Q: The target is the co-chaperone protein HscB homolog from a Myxococcales bacterium.

Target sequence: MGVSSRSVSPSREESPFALLGLEPAFDLDVTALERTHRELSRALHPDRYVGAPPGERRQALDRAVLVNQAFRVVRDPLSRAEALFALRGVPLGDGHEPKPSQAFLMDVLEWREELGDAKAGRDAARVAALGAVAREGTARVLRALASAFEADADLHSGVALLGELRFFRRFADEVSAAEDDLLDAP

Starting minibinder: MRRKREDSEEERRLWREYIRLLKKLVKNKKIDLLDEIYDIRYEMKEYDDYDFAKELFEIVLFWFN

A model of the two together, with the target as the first chain:
Amino acid sequence: MGVSSRSVSPSREESPFALLGLEPAFDLDVTALERTHRELSRALHPDRYVGAPPGERRQALDRAVLVNQAFRVVRDPLSRAEALFALRGVPLGDGHEPKPSQAFLMDVLEWREELGDAKAGRDAARVAALGAVAREGTARVLRALASAFEADADLHSGVALLGELRFFRRFADEVSAAEDDLLDAP
Amino acid sequence: MRRKREDSEEERRLWREYIRLLKKLVKNKKIDLLDEIYDIRYEMKEYDDYDFAKELFEIVLFWFN
């Protein structure tokens, strides 16, 4: 995780995709990924190495840790995108993030205003509608990221999509918290 | 609700004014609004949404600068 702050692309052999036996790609089948992870976990389970030579059991344990870490990175579209940017040599982090557009900021402010109003009115339908906004926004950004990685052009400007994805993730969490609040007695 | 109904109404009023000022800042790009926005945010310190208000302000400041 924090080790990937270097400016040079990590090798494909060091990537979380390689540890899972995958080609690096943003658009992938999450159900198949989960199945692959379960198969690898079973193959590396300590029970399968009872009585194995000492080095073999340790090697399996070390690999299981790496496979689980890789799975967490690749399963999550935000960290998946970060890993792909790193493989392509696109710098991320402090000083490399583009500013949000004015239009996006206005949308953010309007959505947060609506959430506040929906909570005040204890209006479950309006809160649910904002959940749909979060889901639709997330889907739009994921499609845009997939297109950016597929086109393999102008990837630096694609970094702004990470900021938008982080926003929609946070906003979805806030909507969920509002739904939880609506379960409390008035 | 962790607070009385009166506290909730005050929190909602502050939040609405906060958002209104932020929208005005983003739309009109008036730096003079920053002090007023900061003052409202400071009044929000006693409420659960304070960390959220701070985060939102930092995003707008990042955009503005």

A: The structures and outcomes that follow are computed by a structural model and remain unverified by measurement.

Q: Do the binder edits V26S, F62H and W63R undermine what the starting design does well?

A: Yes, predicted binding is far worse, with no reliable pose. In the starting binder, Val26 on helix 1 touches the target's Gln102, Leu105 and Met106, while Phe62 and Trp63 on helix 3 cover its loop around Pro100. Polar replacements probably strip away nonpolar contact, though no single edit can be blamed.

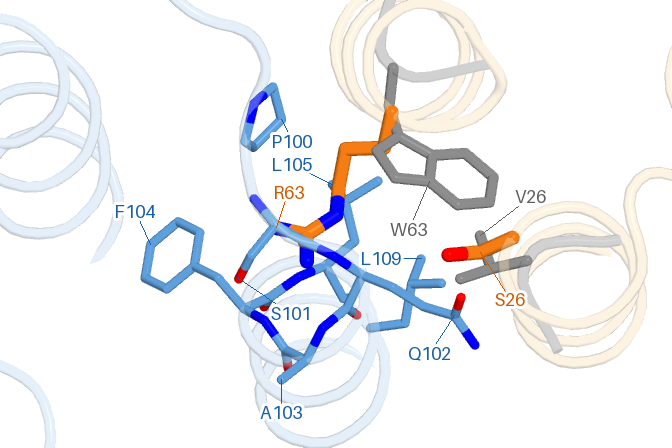
W63R and V26S overlaid on the earlier pose near Pro100, Gln102 and Leu105, with old side chains gray, new ones orange and target residues blue. Here and below, any dashes link polar atoms that lie close in one sampled model; some don't hold up in repeat predictions, and the text doesn't count them.

Q: Should F52W with W63F bind worse than the starting design?

A: No, it should bind about the same, so the start stays. On helix 3, Trp52 keeps the target's Arg112 and Glu174 and adds Arg170 and Phe171. Phe63 retains the old tryptophan's partners and adds Ser101. Both sites seem to tolerate another aromatic ring.

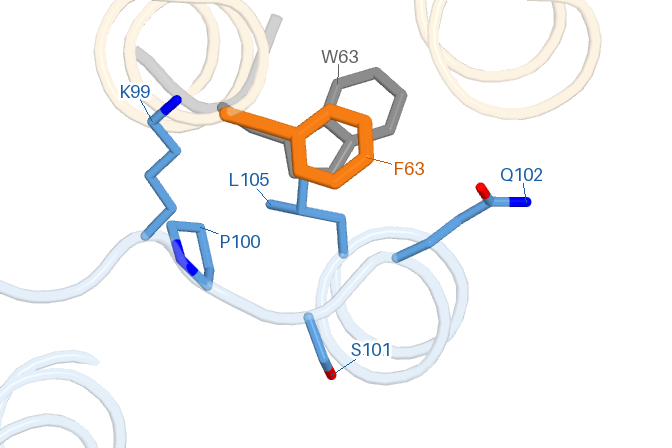
W63F beside the target's Pro100, Gln102 and Leu105.

Q: How does L56E with I59V compare?

A: It falls short in predicted affinity. On helix 3, Glu56 still touches the target's Leu109 and gains a salt bridge to Arg112, while position 59 only grazes Pro100 and Leu105 either way. Placing a charge against leucine may cost more than the bridge repays.

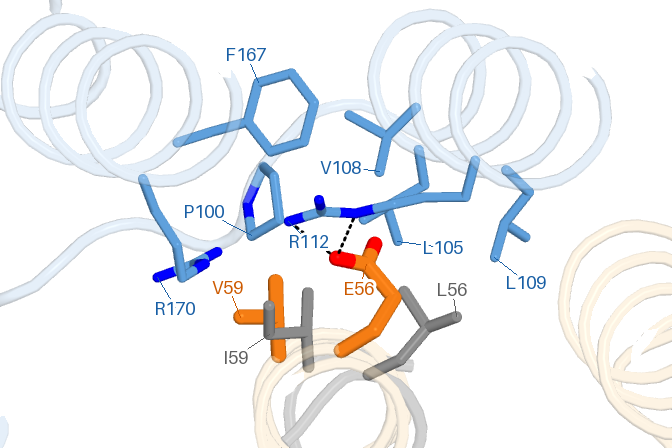
L56E and I59V near the target's Leu105, Leu109 and Arg112.

Q: Do K23N and F52A undermine the starting design?

A: Yes, severely, in the prediction. On helix 1, Asn23 keeps the target's Leu109 but loses lysine's contact with Met106 and salt bridge to Glu113. Ala52 scarcely reaches Arg112 and Glu174. Shortening either side chain could contribute.

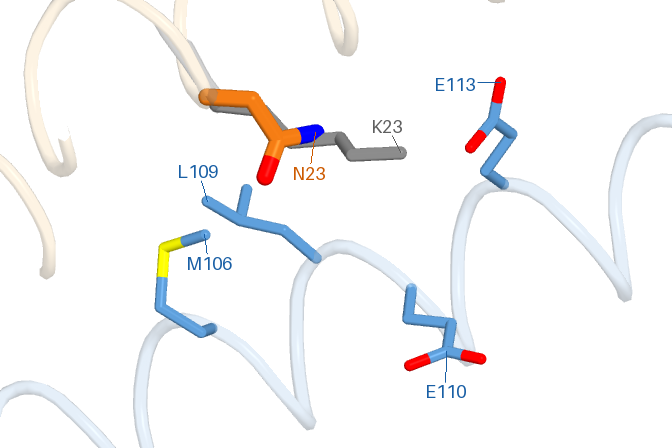
K23N facing the target's Met106, Leu109 and Glu113.

Q: Should M1K with R12H bind worse?

A: No, it should bind better, and it becomes the best design so far. On helix 1, Arg12 touches only the target's Ala120, whereas His12 also meets Gly116 and hydrogen-bonds to Asp117. The compact ring may fit better against these small residues. Lys1, at the binder's tip, only brushes the target's end, but its share is untested.

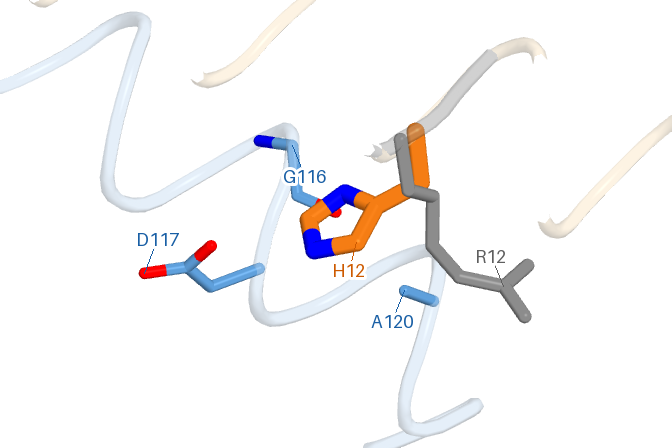
R12H beside the target's Gly116, Asp117 and Ala120.

Q: How does adding I59M, F62R and F64L compare?

A: It outperforms the best design so far in predicted affinity, and all three carry forward. On helix 3, Met59 settles against the target's Pro100, Phe104, Leu105 and Val108, a patch isoleucine hardly reaches. Arg62 trades phenylalanine's loop packing for a hydrogen bond to Pro98's backbone, and position 64 makes no lasting contact either way. Methionine's flexible reach is a plausible, unisolated cause.

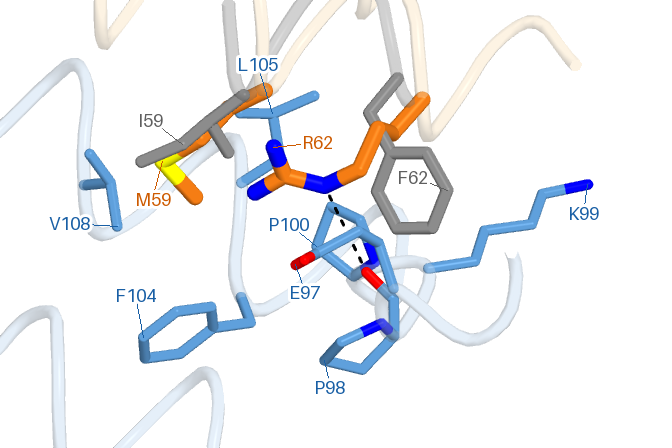
F62R and I59M near the target's Pro98, Pro100, Phe104 and Leu105.

Q: Do K27E and F52W undermine that design?

A: No, the variant is predicted to keep pace, and neither edit is kept. Glu27 on helix 1 rests on the target's Met106, which lysine only skims. Trp52 adds Arg112, Phe167 and Phe171 to phenylalanine's partners, but the binder's Asp49 loses a salt bridge to Lys119. Wider contact again brings no clear benefit.

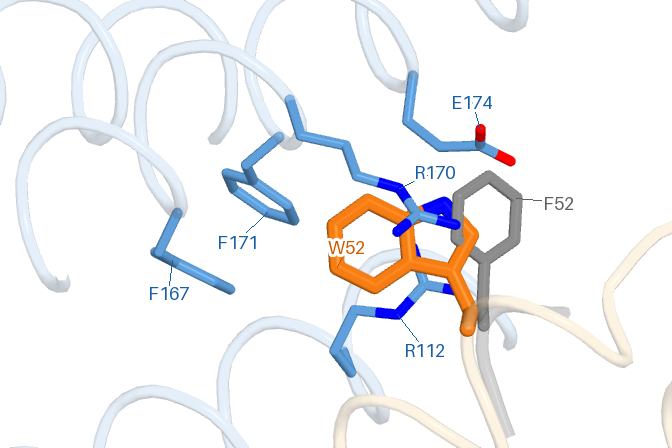
F52W among the target's Arg112, Phe167, Arg170, Phe171 and Glu174.

Q: Should I19E with R62E bind worse?

A: No, it should bind better, and both edits join the best design so far. On helix 1, Ile19 simply lies against the target's Glu113. Glu19 adds a salt bridge to Arg112 and a hydrogen bond to Glu113's backbone, perhaps outweighing the neighbouring like charge. Glu62 gives up the bond to Pro98 and touches Glu97, while the binder's Phe52 gains the target's Phe167 and Phe171.

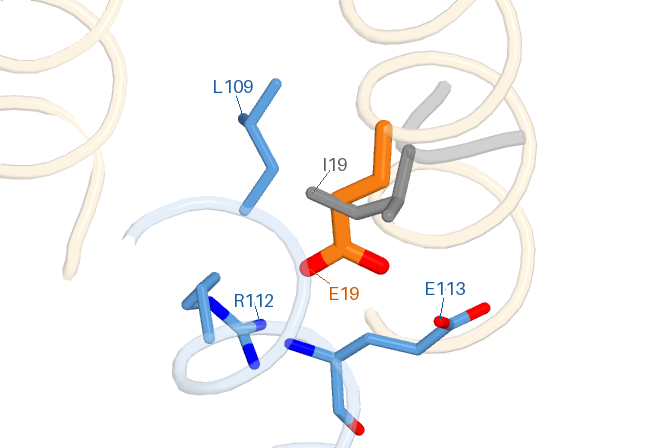
I19E beside the target's Arg112 and Glu113.

Q: How does R5E with E19I compare?

A: It falls short in the prediction. Restoring isoleucine removes the salt bridge to the target's Arg112 and the backbone hydrogen bond, leaving only packing on Glu113. Position 5 on helix 1 has no lasting contact with either side chain, so losing Glu19 is the likelier cause.

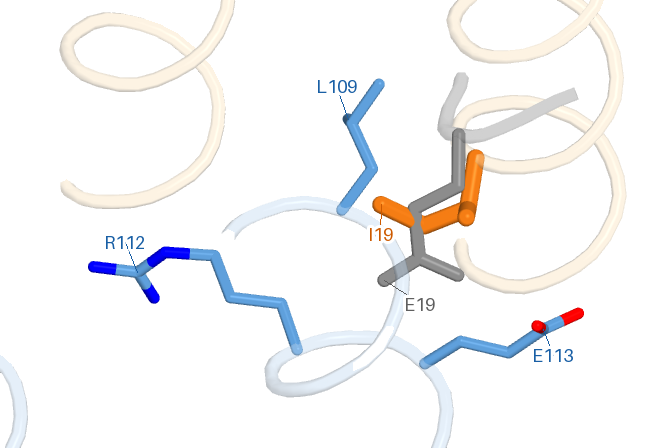
E19I near the target's Leu109, Arg112 and Glu113.

Q: Do K1E, L22V and F52I undermine the best design so far?

A: Yes, predicted binding drops sharply. Phe52 spans the target's Arg112, Phe167, Arg170, Phe171 and Glu174, but Ile52 retains only Glu174, and the binder's Glu19 loses its salt bridge. Val22 on helix 1 still meets Leu109, and Glu1 loses a faint touch on Pro186. The missing ring is a suspect, though not isolated.

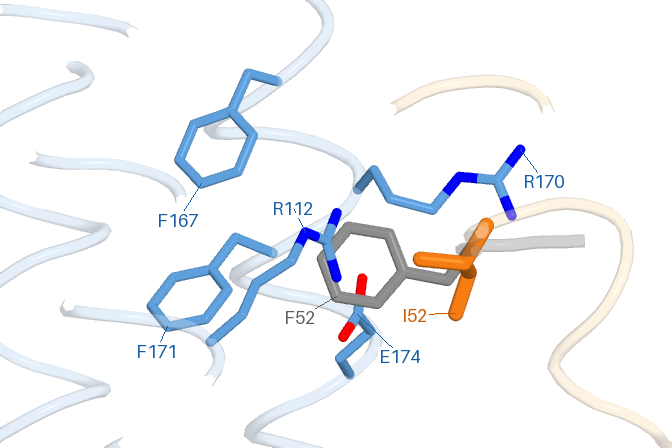
F52I near the target's Arg112, Phe167, Phe171 and Glu174.

Q: Should K1I, W15D and V26Y bind worse?

A: Yes, they should bind far worse, and no dependable pose emerges. Lys1 has little contact to lose, but Trp15 on helix 1 lies against the target's Arg112, and aspartate lacks that broad face. Tyrosine may also crowd Val26's place among Gln102, Leu105 and Met106.

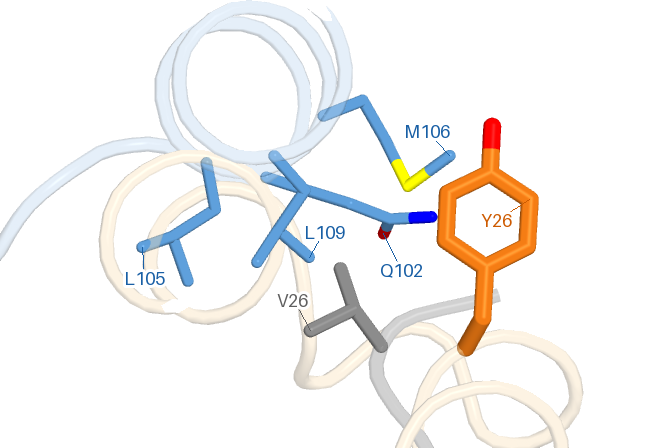
V26Y overlaid on the earlier pose near the target's Gln102, Leu105 and Met106.

Q: How does R16T with M59I compare?

A: It falls far short in predicted affinity, with its placement uncertain. Arg16 on helix 1 forms salt bridges with the target's Glu113 and Asp117, which threonine cannot make. Isoleucine probably covers less of Met59's patch, now Pro100, Phe104, Leu105 and Phe167. Earlier designs dock with Ile59, so losing the arginine may matter considerably.

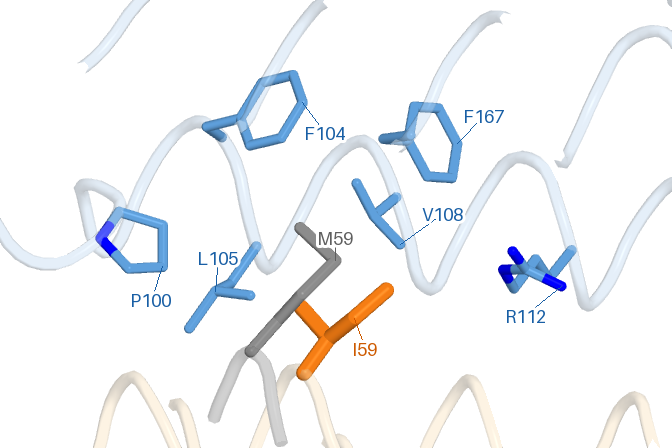
M59I near the target's Pro100, Phe104, Leu105 and Phe167.

Q: Do D49N and E62M undermine the best design so far?

A: Yes, by a large predicted margin. Asn49, in a binder loop, removes a like charge near the target's Glu174, and Met62 moves from Glu97 to Pro100. Neither looks harmful locally, but the binder's Phe52 loses Phe167 and Phe171, and Glu19 loses its backbone hydrogen bond, suggesting a wider shift.

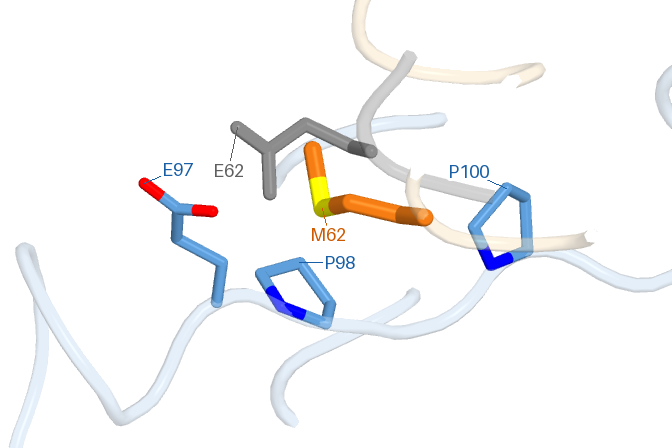
E62M near the target's Glu97, Pro98 and Pro100.

Q: Should V26H with M59V bind worse?

A: Yes, much worse in the model, which finds no trustworthy pose. Both original residues touch the target's Leu105. Histidine brings a larger, polar ring to position 26, and valine shortens the reach of position 59, so either could disturb that nonpolar patch.

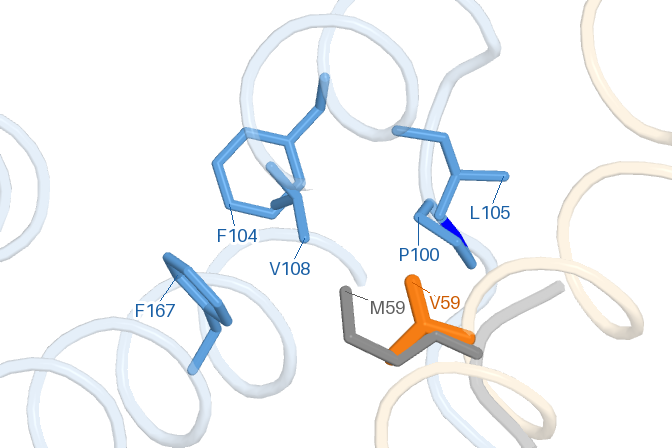
M59V overlaid on the earlier pose near the target's Pro100, Phe104 and Leu105.

Q: How do K23W, D51E and F52N compare?

A: They fall far short in predicted binding, without a settled pose. Tryptophan cannot reproduce Lys23's salt bridge to the target's Glu113, and asparagine lacks Phe52's broad ring. Asp51 on helix 3 only grazes Arg170, making that conservative edit a less likely cause.

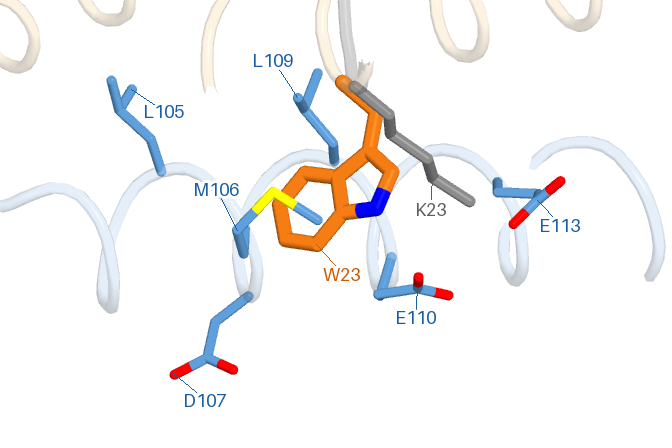
K23W overlaid on the earlier pose near the target's Met106, Leu109 and Glu113.

Q: Do R5K and K27R undermine the best design so far?

A: No, they are predicted to keep pace, and the design stays unchanged. Both preserve positive charge. Position 5 remains off the interface, and Arg27 leans on the target's Met106 more than lysine does, to no evident advantage.

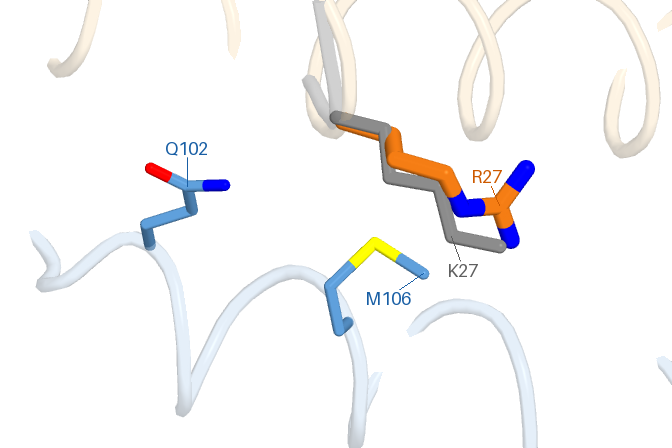
K27R beside the target's Gln102 and Met106.

Q: Should E19K, E55Q and N65E bind worse?

A: Yes, they should bind far worse, and the pose is unreliable. Lys19 would put positive charge by the target's Arg112, and Gln55 on helix 3 gives up glutamate's salt bridge to Arg170. The terminal Asn65 only brushes Lys99. Losing both arginine pairings is a plausible explanation.

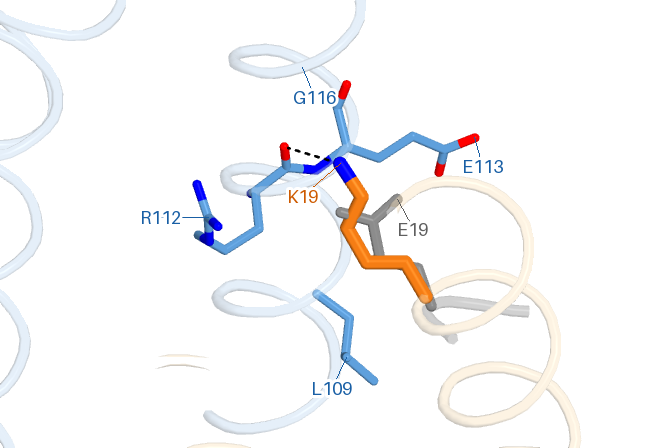
E19K near the target's Arg112 and Glu113.

Q: How does L22V with E62V compare?

A: It falls far short in predicted affinity. Val22 still touches the target's Leu109, and Val62 adds Lys99 and Pro100 to Glu97, so these contacts do not explain the drop. The binder's Leu56 does slip from Arg112 and Phe167 toward Leu109. Valine's poor helix-forming tendency might contribute.

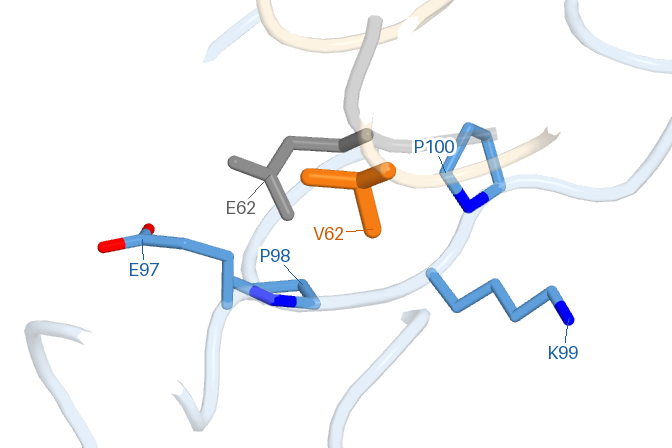
E62V beside the target's Glu97, Lys99 and Pro100.

Q: Which design is best overall?

A: The one reached at the step with I19E and R62E. Relative to the start it carries M1K, R12H, I19E, I59M, F62E and F64L, and it is predicted to bind far better, with a confidently modelled interface.

Final sequence: KRRKREDSEEEHRLWREYERLLKKLVKNKKIDLLDEIYDIRYEMKEYDDYDFAKELFEMVLEWLN

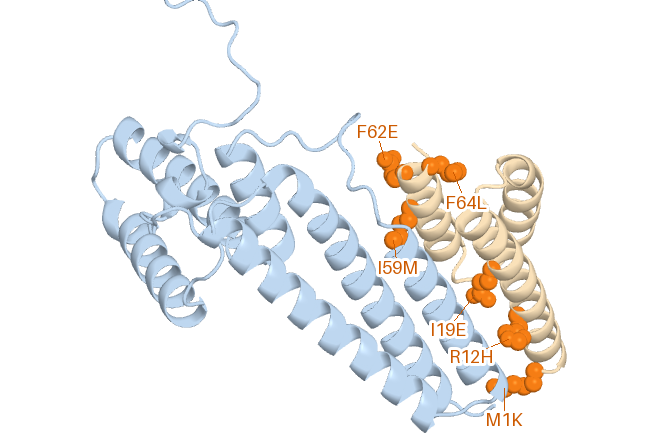
The final complex, with the target pale blue, the binder pale orange and side chains that differ from the start as orange spheres.

Q: What does this target want from a binder?

A: The predictions favor nonpolar cover over the target's Pro100, Phe104, Leu105, Met106 and Leu109, supplied by the binder's Leu22, small Val26, long Met59 and an aromatic residue at 63. They also favor phenylalanine or tryptophan at 52 near the target's Phe167 and Phe171, with Leu56 alongside.

Around these, they favor matched charges: the binder's Glu19 and Glu55 for the target's Arg112 and Arg170, and its Arg16 and Lys23 for the acidic stretch at Glu113 and Asp117. The binder's His12 fits by Gly116 and Ala120, and its Trp15 covers Arg112.

Since the edits come in groups, individual roles remain inferences. The predictions argue against losing the ring at 52, putting polar or bulky residues at 26, shortening 22 or 59, breaking those salt bridges, or replacing Glu62 with methionine or valine. Extra contact alone, as at 27, brings no predicted gain.